Mutating a minibinder against an Amycolatopsis tetratricopeptide repeat protein

The target is a tetratricopeptide repeat protein from Amycolatopsis, or possibly one domain of it. The site lies on its N-terminal helices and adjoining loops, where nonpolar and aromatic side chains mix with acidic ones.

Target sequence: MPDLVALAIKDGWTSARRDDYPVTLEYFQALRSEHPEDPRTQYALACALDYSGLEAGAAEEYERCDWSALPDDDRRGGRVQYASTLRNLGRYNEALAVLRAVRQEHRLDGAAVVFTALTLVDLGNAAAGVAELANHLLDVSDDQRLLRYEWALRRYIGAIGTSPS

Starting minibinder, 66 residues: MSPEEAARRARIAAEFYEKILPLLAEGSEENDVRITVFLAVYGKYGPPEGLAELRRRYEEVKRRRA

All structures here are computed, and so is every verdict on whether a mutation strengthens, weakens or maintains binding; nothing is measured. Each mutant is built from and compared with the template, the best design so far. Mutated residues always belong to the binder, which meets the target with its first two helices.

The first mutant changes Arg34 to Ile and Val41 to His in helix 2. Arg34 lies against the target's Leu7 and Ala8 and forms a salt bridge with its Asp11, while Val41 rests on its Glu26 and Tyr27. Predicted affinity decreases sharply, and no reliable binding pose emerges. Losing the charge pair or enlarging the valine could be responsible.

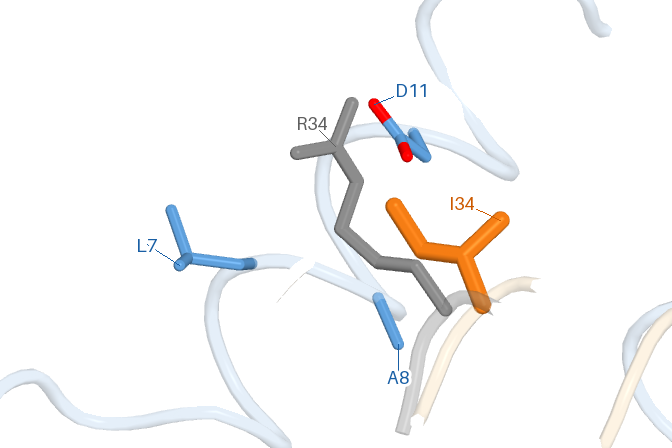
Arg34 to Ile on the template's pose near target Leu7, Ala8 and Asp11, with the old side chain gray, the new one orange and target residues blue. These views use one predicted model apiece and draw its polar contacts as dashes; the text counts only contacts that most of the models share.

Lys44, further along helix 2, packs against the target's Glu26 and pairs with its charge. Mutating Lys44 to Arg gives a design predicted to bind more tightly, which becomes the template. Arginine keeps the salt bridge, and the binder's Tyr45 gains a hydrogen bond to the same glutamate, which may account for the improvement.

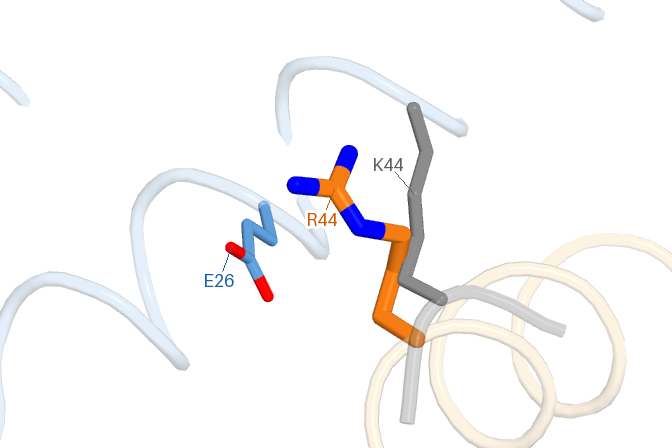
Lys44 to Arg beside target Glu26.

Next come Lys19 to His and Tyr45 to Trp. Lys19, in helix 1, grazes the target's Ser15, and Tyr45 packs and hydrogen-bonds against its Glu26. This mutant is predicted to bind far more weakly and has no dependable pose. Tryptophan is bulkier and lacks tyrosine's hydroxyl, but the histidine may share the blame.

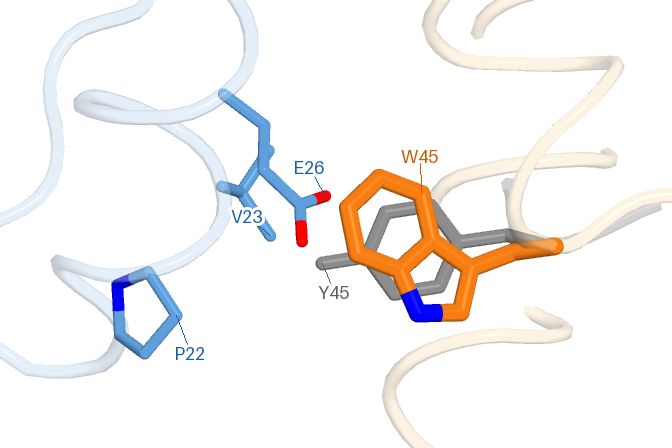
Tyr45 to Trp on the template's pose, with target Pro22, Val23 and Glu26.

Glu29 to Asn alters a helix 2 residue that only brushes the target's Met1 and Leu4. Predicted affinity falls steeply, leaving the binder's placement uncertain. Such light contacts do not explain the loss, though asparagine's poor helix-forming tendency might contribute.

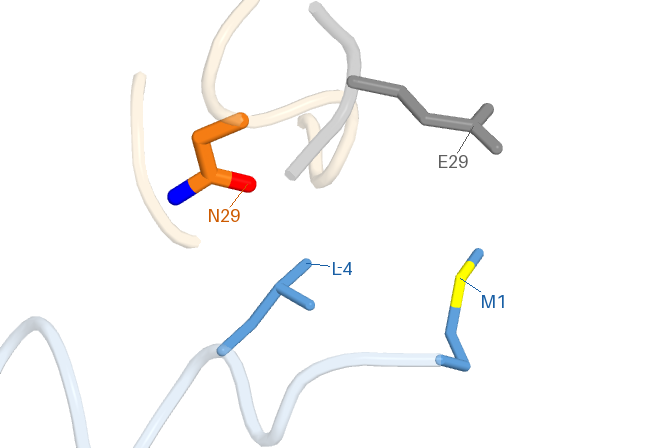
Glu29 to Asn on the template's pose, near target Met1 and Leu4.

In helix 1, Ile12 makes marginal contact with the target's Val23. With Ile12 to Trp, the binder is predicted to bind much more weakly, and the model finds no convincing complex. The large indole ring probably needs more room than this position offers.

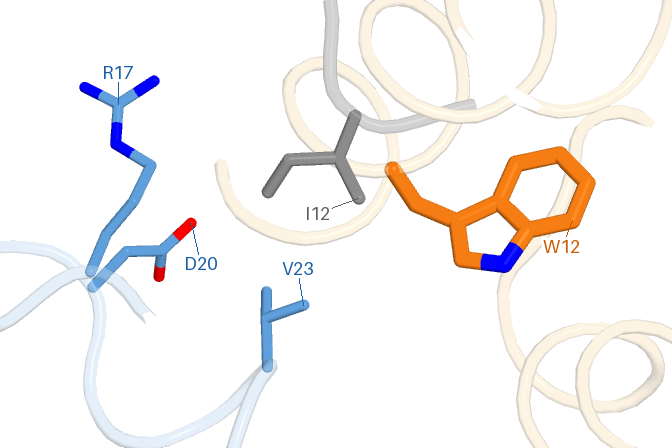
Ile12 to Trp among target Arg17, Asp20 and Val23.

Val41 to Glu replaces a side chain that sits against the target's Glu26. The predicted affinity decreases greatly, with no trustworthy pose. Putting one carboxylate beside another, in place of a small nonpolar group, is likely to cost both repulsion and lost hydration.

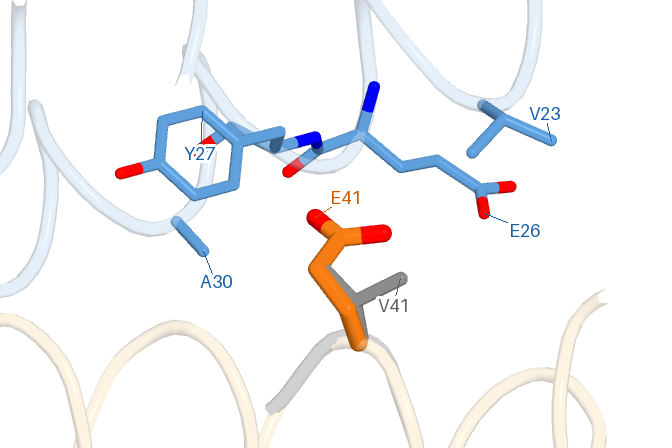
Val41 to Glu on the template's pose, facing target Val23, Glu26, Tyr27 and Ala30.

Another mutant combines Ile12 to Arg with Phe16 to Met. Ile12 is just within reach of the target's Val23, and Phe16 covers that valine and the target's Tyr27. Much weaker binding is predicted, without a settled pose. A long charged residue and the loss of a ring could each disturb this nonpolar patch.

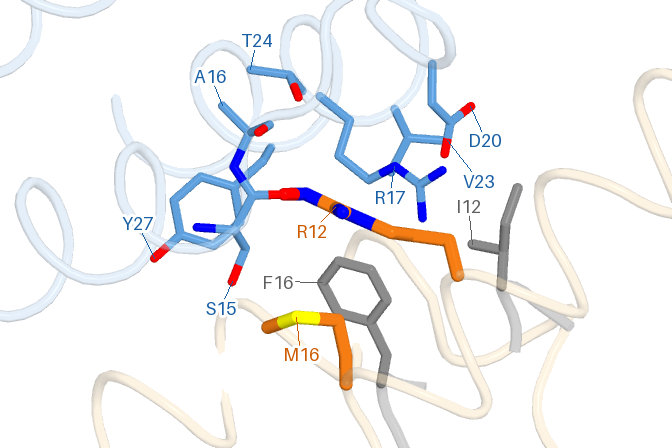
Ile12 to Arg and Phe16 to Met, with target residues including Asp20, Val23 and Tyr27.

Glu30, in helix 2, lightly touches the target's Pro2, Leu4 and Leu7. The mutation Glu30 to Leu decreases predicted affinity. Leucine does pack against Pro2, so an added nonpolar contact apparently fails to replace whatever glutamate provides.

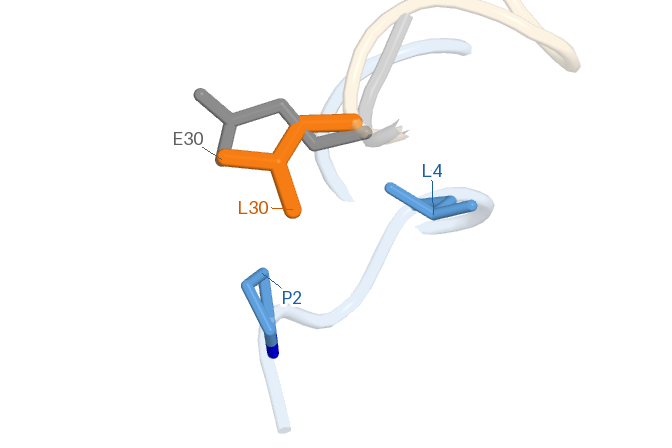
Glu30 to Leu beside target Pro2 and Leu4.

Glu30 to Ser puts a small polar residue at that same lightly touching position. Here the binder is predicted to bind far more weakly, and its pose becomes unreliable. The contacts give no clear reason. Both replacements remove a charge, and serine also supports a helix less well than leucine, which could explain its larger penalty.

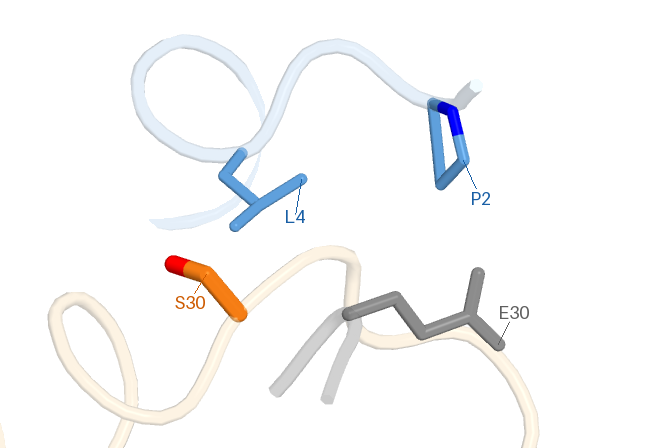
Glu30 to Ser on the template's pose, near target Pro2 and Leu4.

Arg34 to His tests the residue that packs against the target's Ala8 and makes the salt bridge to its Asp11. Predicted affinity decreases. Histidine contacts the target's Leu7, Ala8 and Asp11 and hydrogen-bonds to the aspartate, while the binder's Thr36 loses contact with the target's Glu34. A hydrogen bond from a mostly neutral ring seems an incomplete substitute for the charge pair.

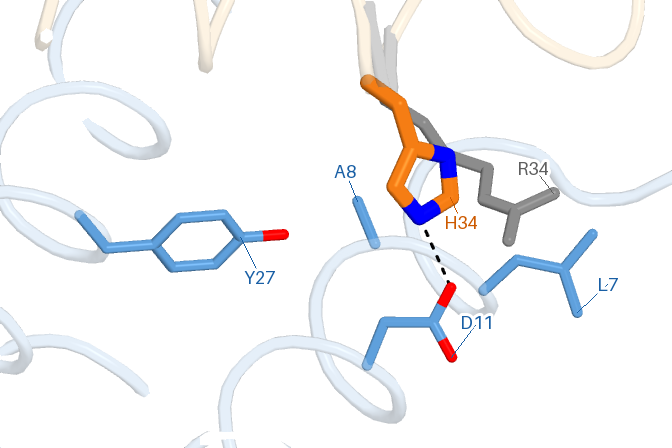
Arg34 to His with target Leu7, Ala8, Asp11 and Tyr27.

The neighboring Val33 nestles among the target's Leu4, Ala8 and His35. Val33 to Ile adds a single carbon. The mutant is predicted to bind much more weakly and cannot be placed with confidence. This suggests that valine already fills the space, so that even a conservative enlargement crowds it.

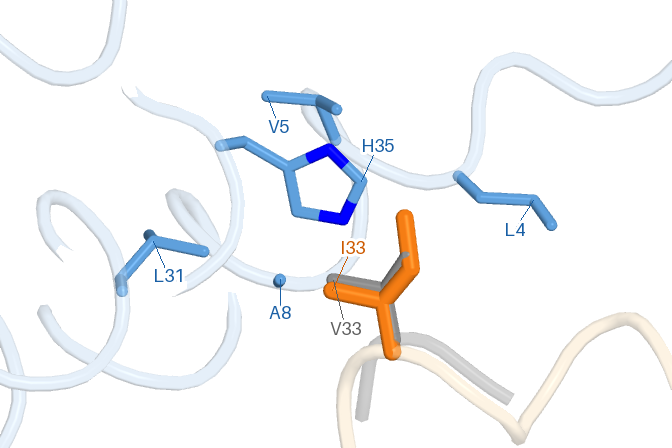
Val33 to Ile amid target Leu4, Val5, Ala8, Leu31 and His35.

Arg8 to Asn is now paired with Val41 to Glu. In the template, Arg8 of helix 1 skims the target's Pro22, and Val41 leans on its Glu26. Predicted affinity drops heavily, and no credible pose appears. The glutamate did the same alone, so this result says little about the asparagine.

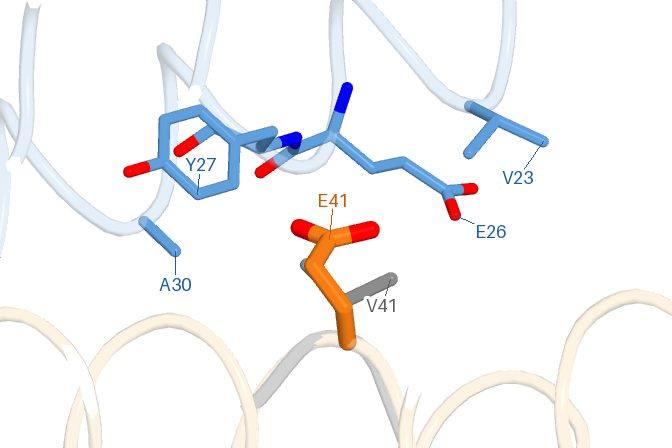
Val41 to Glu on the template's pose, with target Val23, Glu26, Tyr27 and Ala30.

The following mutant joins Arg8 to Asn, beside the target's Pro22, with Arg44 to Lys, at the salt bridge to its Glu26. It is predicted to bind more tightly and becomes the template. Lys44 keeps the bridge, while Asn8 has no persistent target contact. Since position 44 is back to its original residue, Asn8 alone distinguishes this design from the start and appears beneficial, although its contacts do not show why.

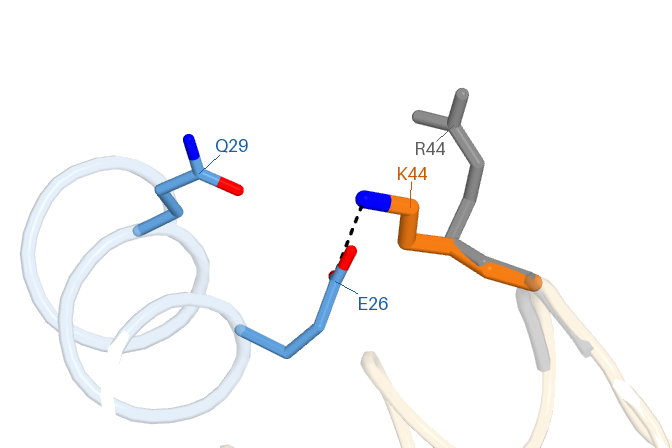
Arg44 to Lys near target Glu26 and Gln29, with the old binder laid onto the new pose.

Ile12 to Val and Tyr45 to Phe each trim a side chain. Ile12 grazes the target's Val23 and Glu26, and Tyr45 packs against and hydrogen-bonds to that glutamate. Predicted affinity is essentially unchanged, so the template stays. Both new residues pack against the target's Tyr21, and Phe45 still meets Glu26 without the hydrogen bond. The binder's Arg11 loses a salt bridge to the target's Asp20, its Glu15 moves away from that like charge, and its Phe16 leaves the target's Tyr27. Gains and losses may cancel.

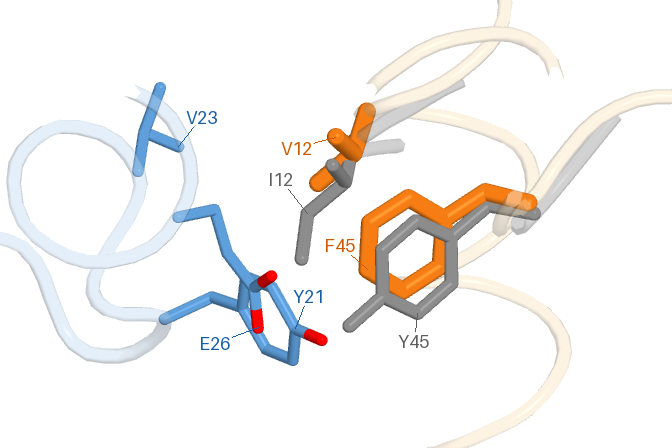
Tyr45 to Phe and Ile12 to Val, with target Tyr21, Val23 and Glu26.

Lys19 to Arg keeps the charge of a residue that only brushes the target's Ser15. The mutant is predicted to bind about as well as the template and is not carried forward. Arginine approaches the target's positive Arg17, while the binder's Glu15 withdraws from the target's negative Asp20, perhaps trading one repulsion for another.

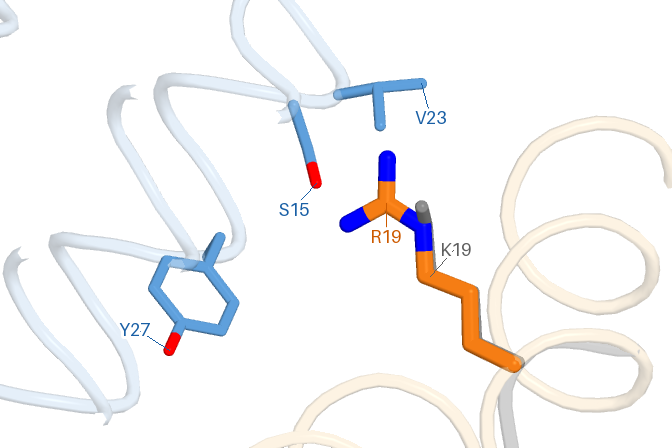
Lys19 to Arg with target Ser15, Val23 and Tyr27.

Arg11 to Glu comes with Tyr45 to Phe. Arg11, in helix 1, pairs with the target's Asp20, and Tyr45 hydrogen-bonds to its Glu26. A large decrease in affinity is predicted, with no secure pose. Phe45 was tolerated alongside Val12, so suspicion falls on the charge reversal beside Asp20, though it is not tested alone.

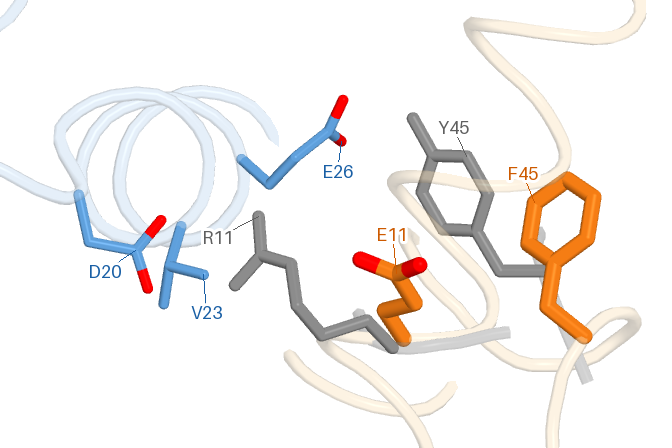
Tyr45 to Phe and Arg11 to Glu on the template's pose, with target Asp20, Val23 and Glu26.

Glu30 to Asn and Lys44 to Asn change a residue at the fringe of the target's Leu4 and Leu7 and the salt-bridge partner of its Glu26. The design is predicted to bind far more weakly, and its position on the target is unresolved. Either mutation could suffice, since the other replacements of Glu30 also hurt and asparagine cannot form the bridge.

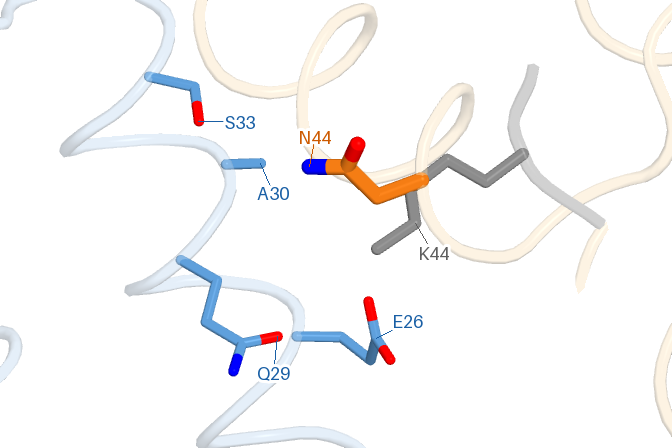
Lys44 to Asn on the template's pose, near target Glu26, Gln29, Ala30 and Ser33.

Phe38 to Met replaces a helix 2 ring that packs against the target's Tyr27. Predicted affinity increases, and this mutant becomes the template. Methionine lies against the target's Asp11 instead. The binder's Asn8 now packs on the target's Tyr21, and its Ile12 on Tyr21 and Val23. Meanwhile its Arg11 and Glu15 part from the target's Asp20, and its Phe16 from the target's Tyr27. The flexible side chain may let helix 1 settle more closely onto the target.

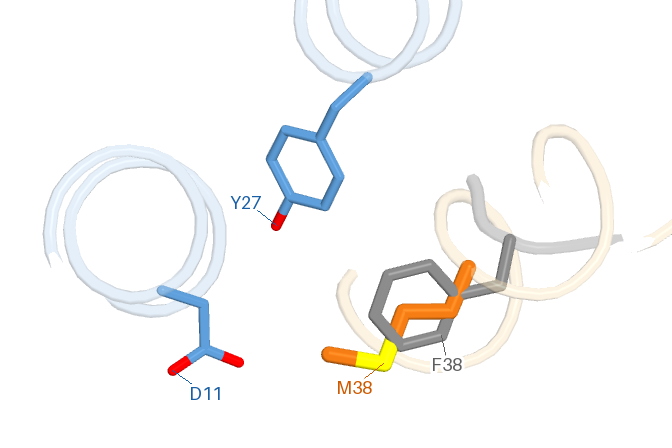
Phe38 to Met beside target Asp11 and Tyr27.

This last template is the best design overall. It differs from the start by Arg8 to Asn and Phe38 to Met, is predicted to bind much more tightly, and has a confidently modelled interface.

Final sequence: MSPEEAANRARIAAEFYEKILPLLAEGSEENDVRITVMLAVYGKYGPPEGLAELRRRYEEVKRRRA

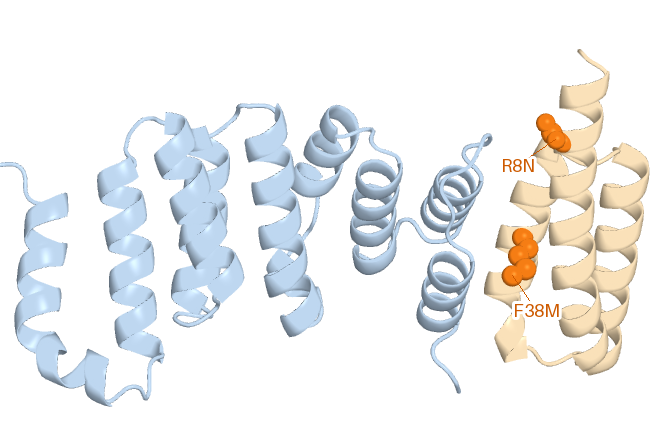
The final complex, with the target pale blue, the binder pale orange and side chains that differ from the start as orange spheres.

The predictions favor a binder whose second helix presents compact nonpolar residues: Val33 against the target's Leu4, Ala8 and His35, and Val41 against its Tyr27. Val37, never mutated, lies between them on the target's Tyr27, Ala30 and Leu31. Positive residues suit the flanking acids, with Arg34 facing the target's Asp11 and Lys or Arg at position 44 facing its Glu26, where the binder's Tyr45 adds a hydrogen bond. Flexible methionine is preferred to phenylalanine at position 38. In helix 1, the predictions favor asparagine at position 8 and a modest aliphatic residue at 12, by the target's Tyr21 and Val23.

They argue against extra bulk at binder positions 12 and 33, and against negative charge at 41 and probably 11. They also favor keeping the binder's Glu29 and Glu30, since every replacement tried lowers predicted affinity despite how little these residues touch the target.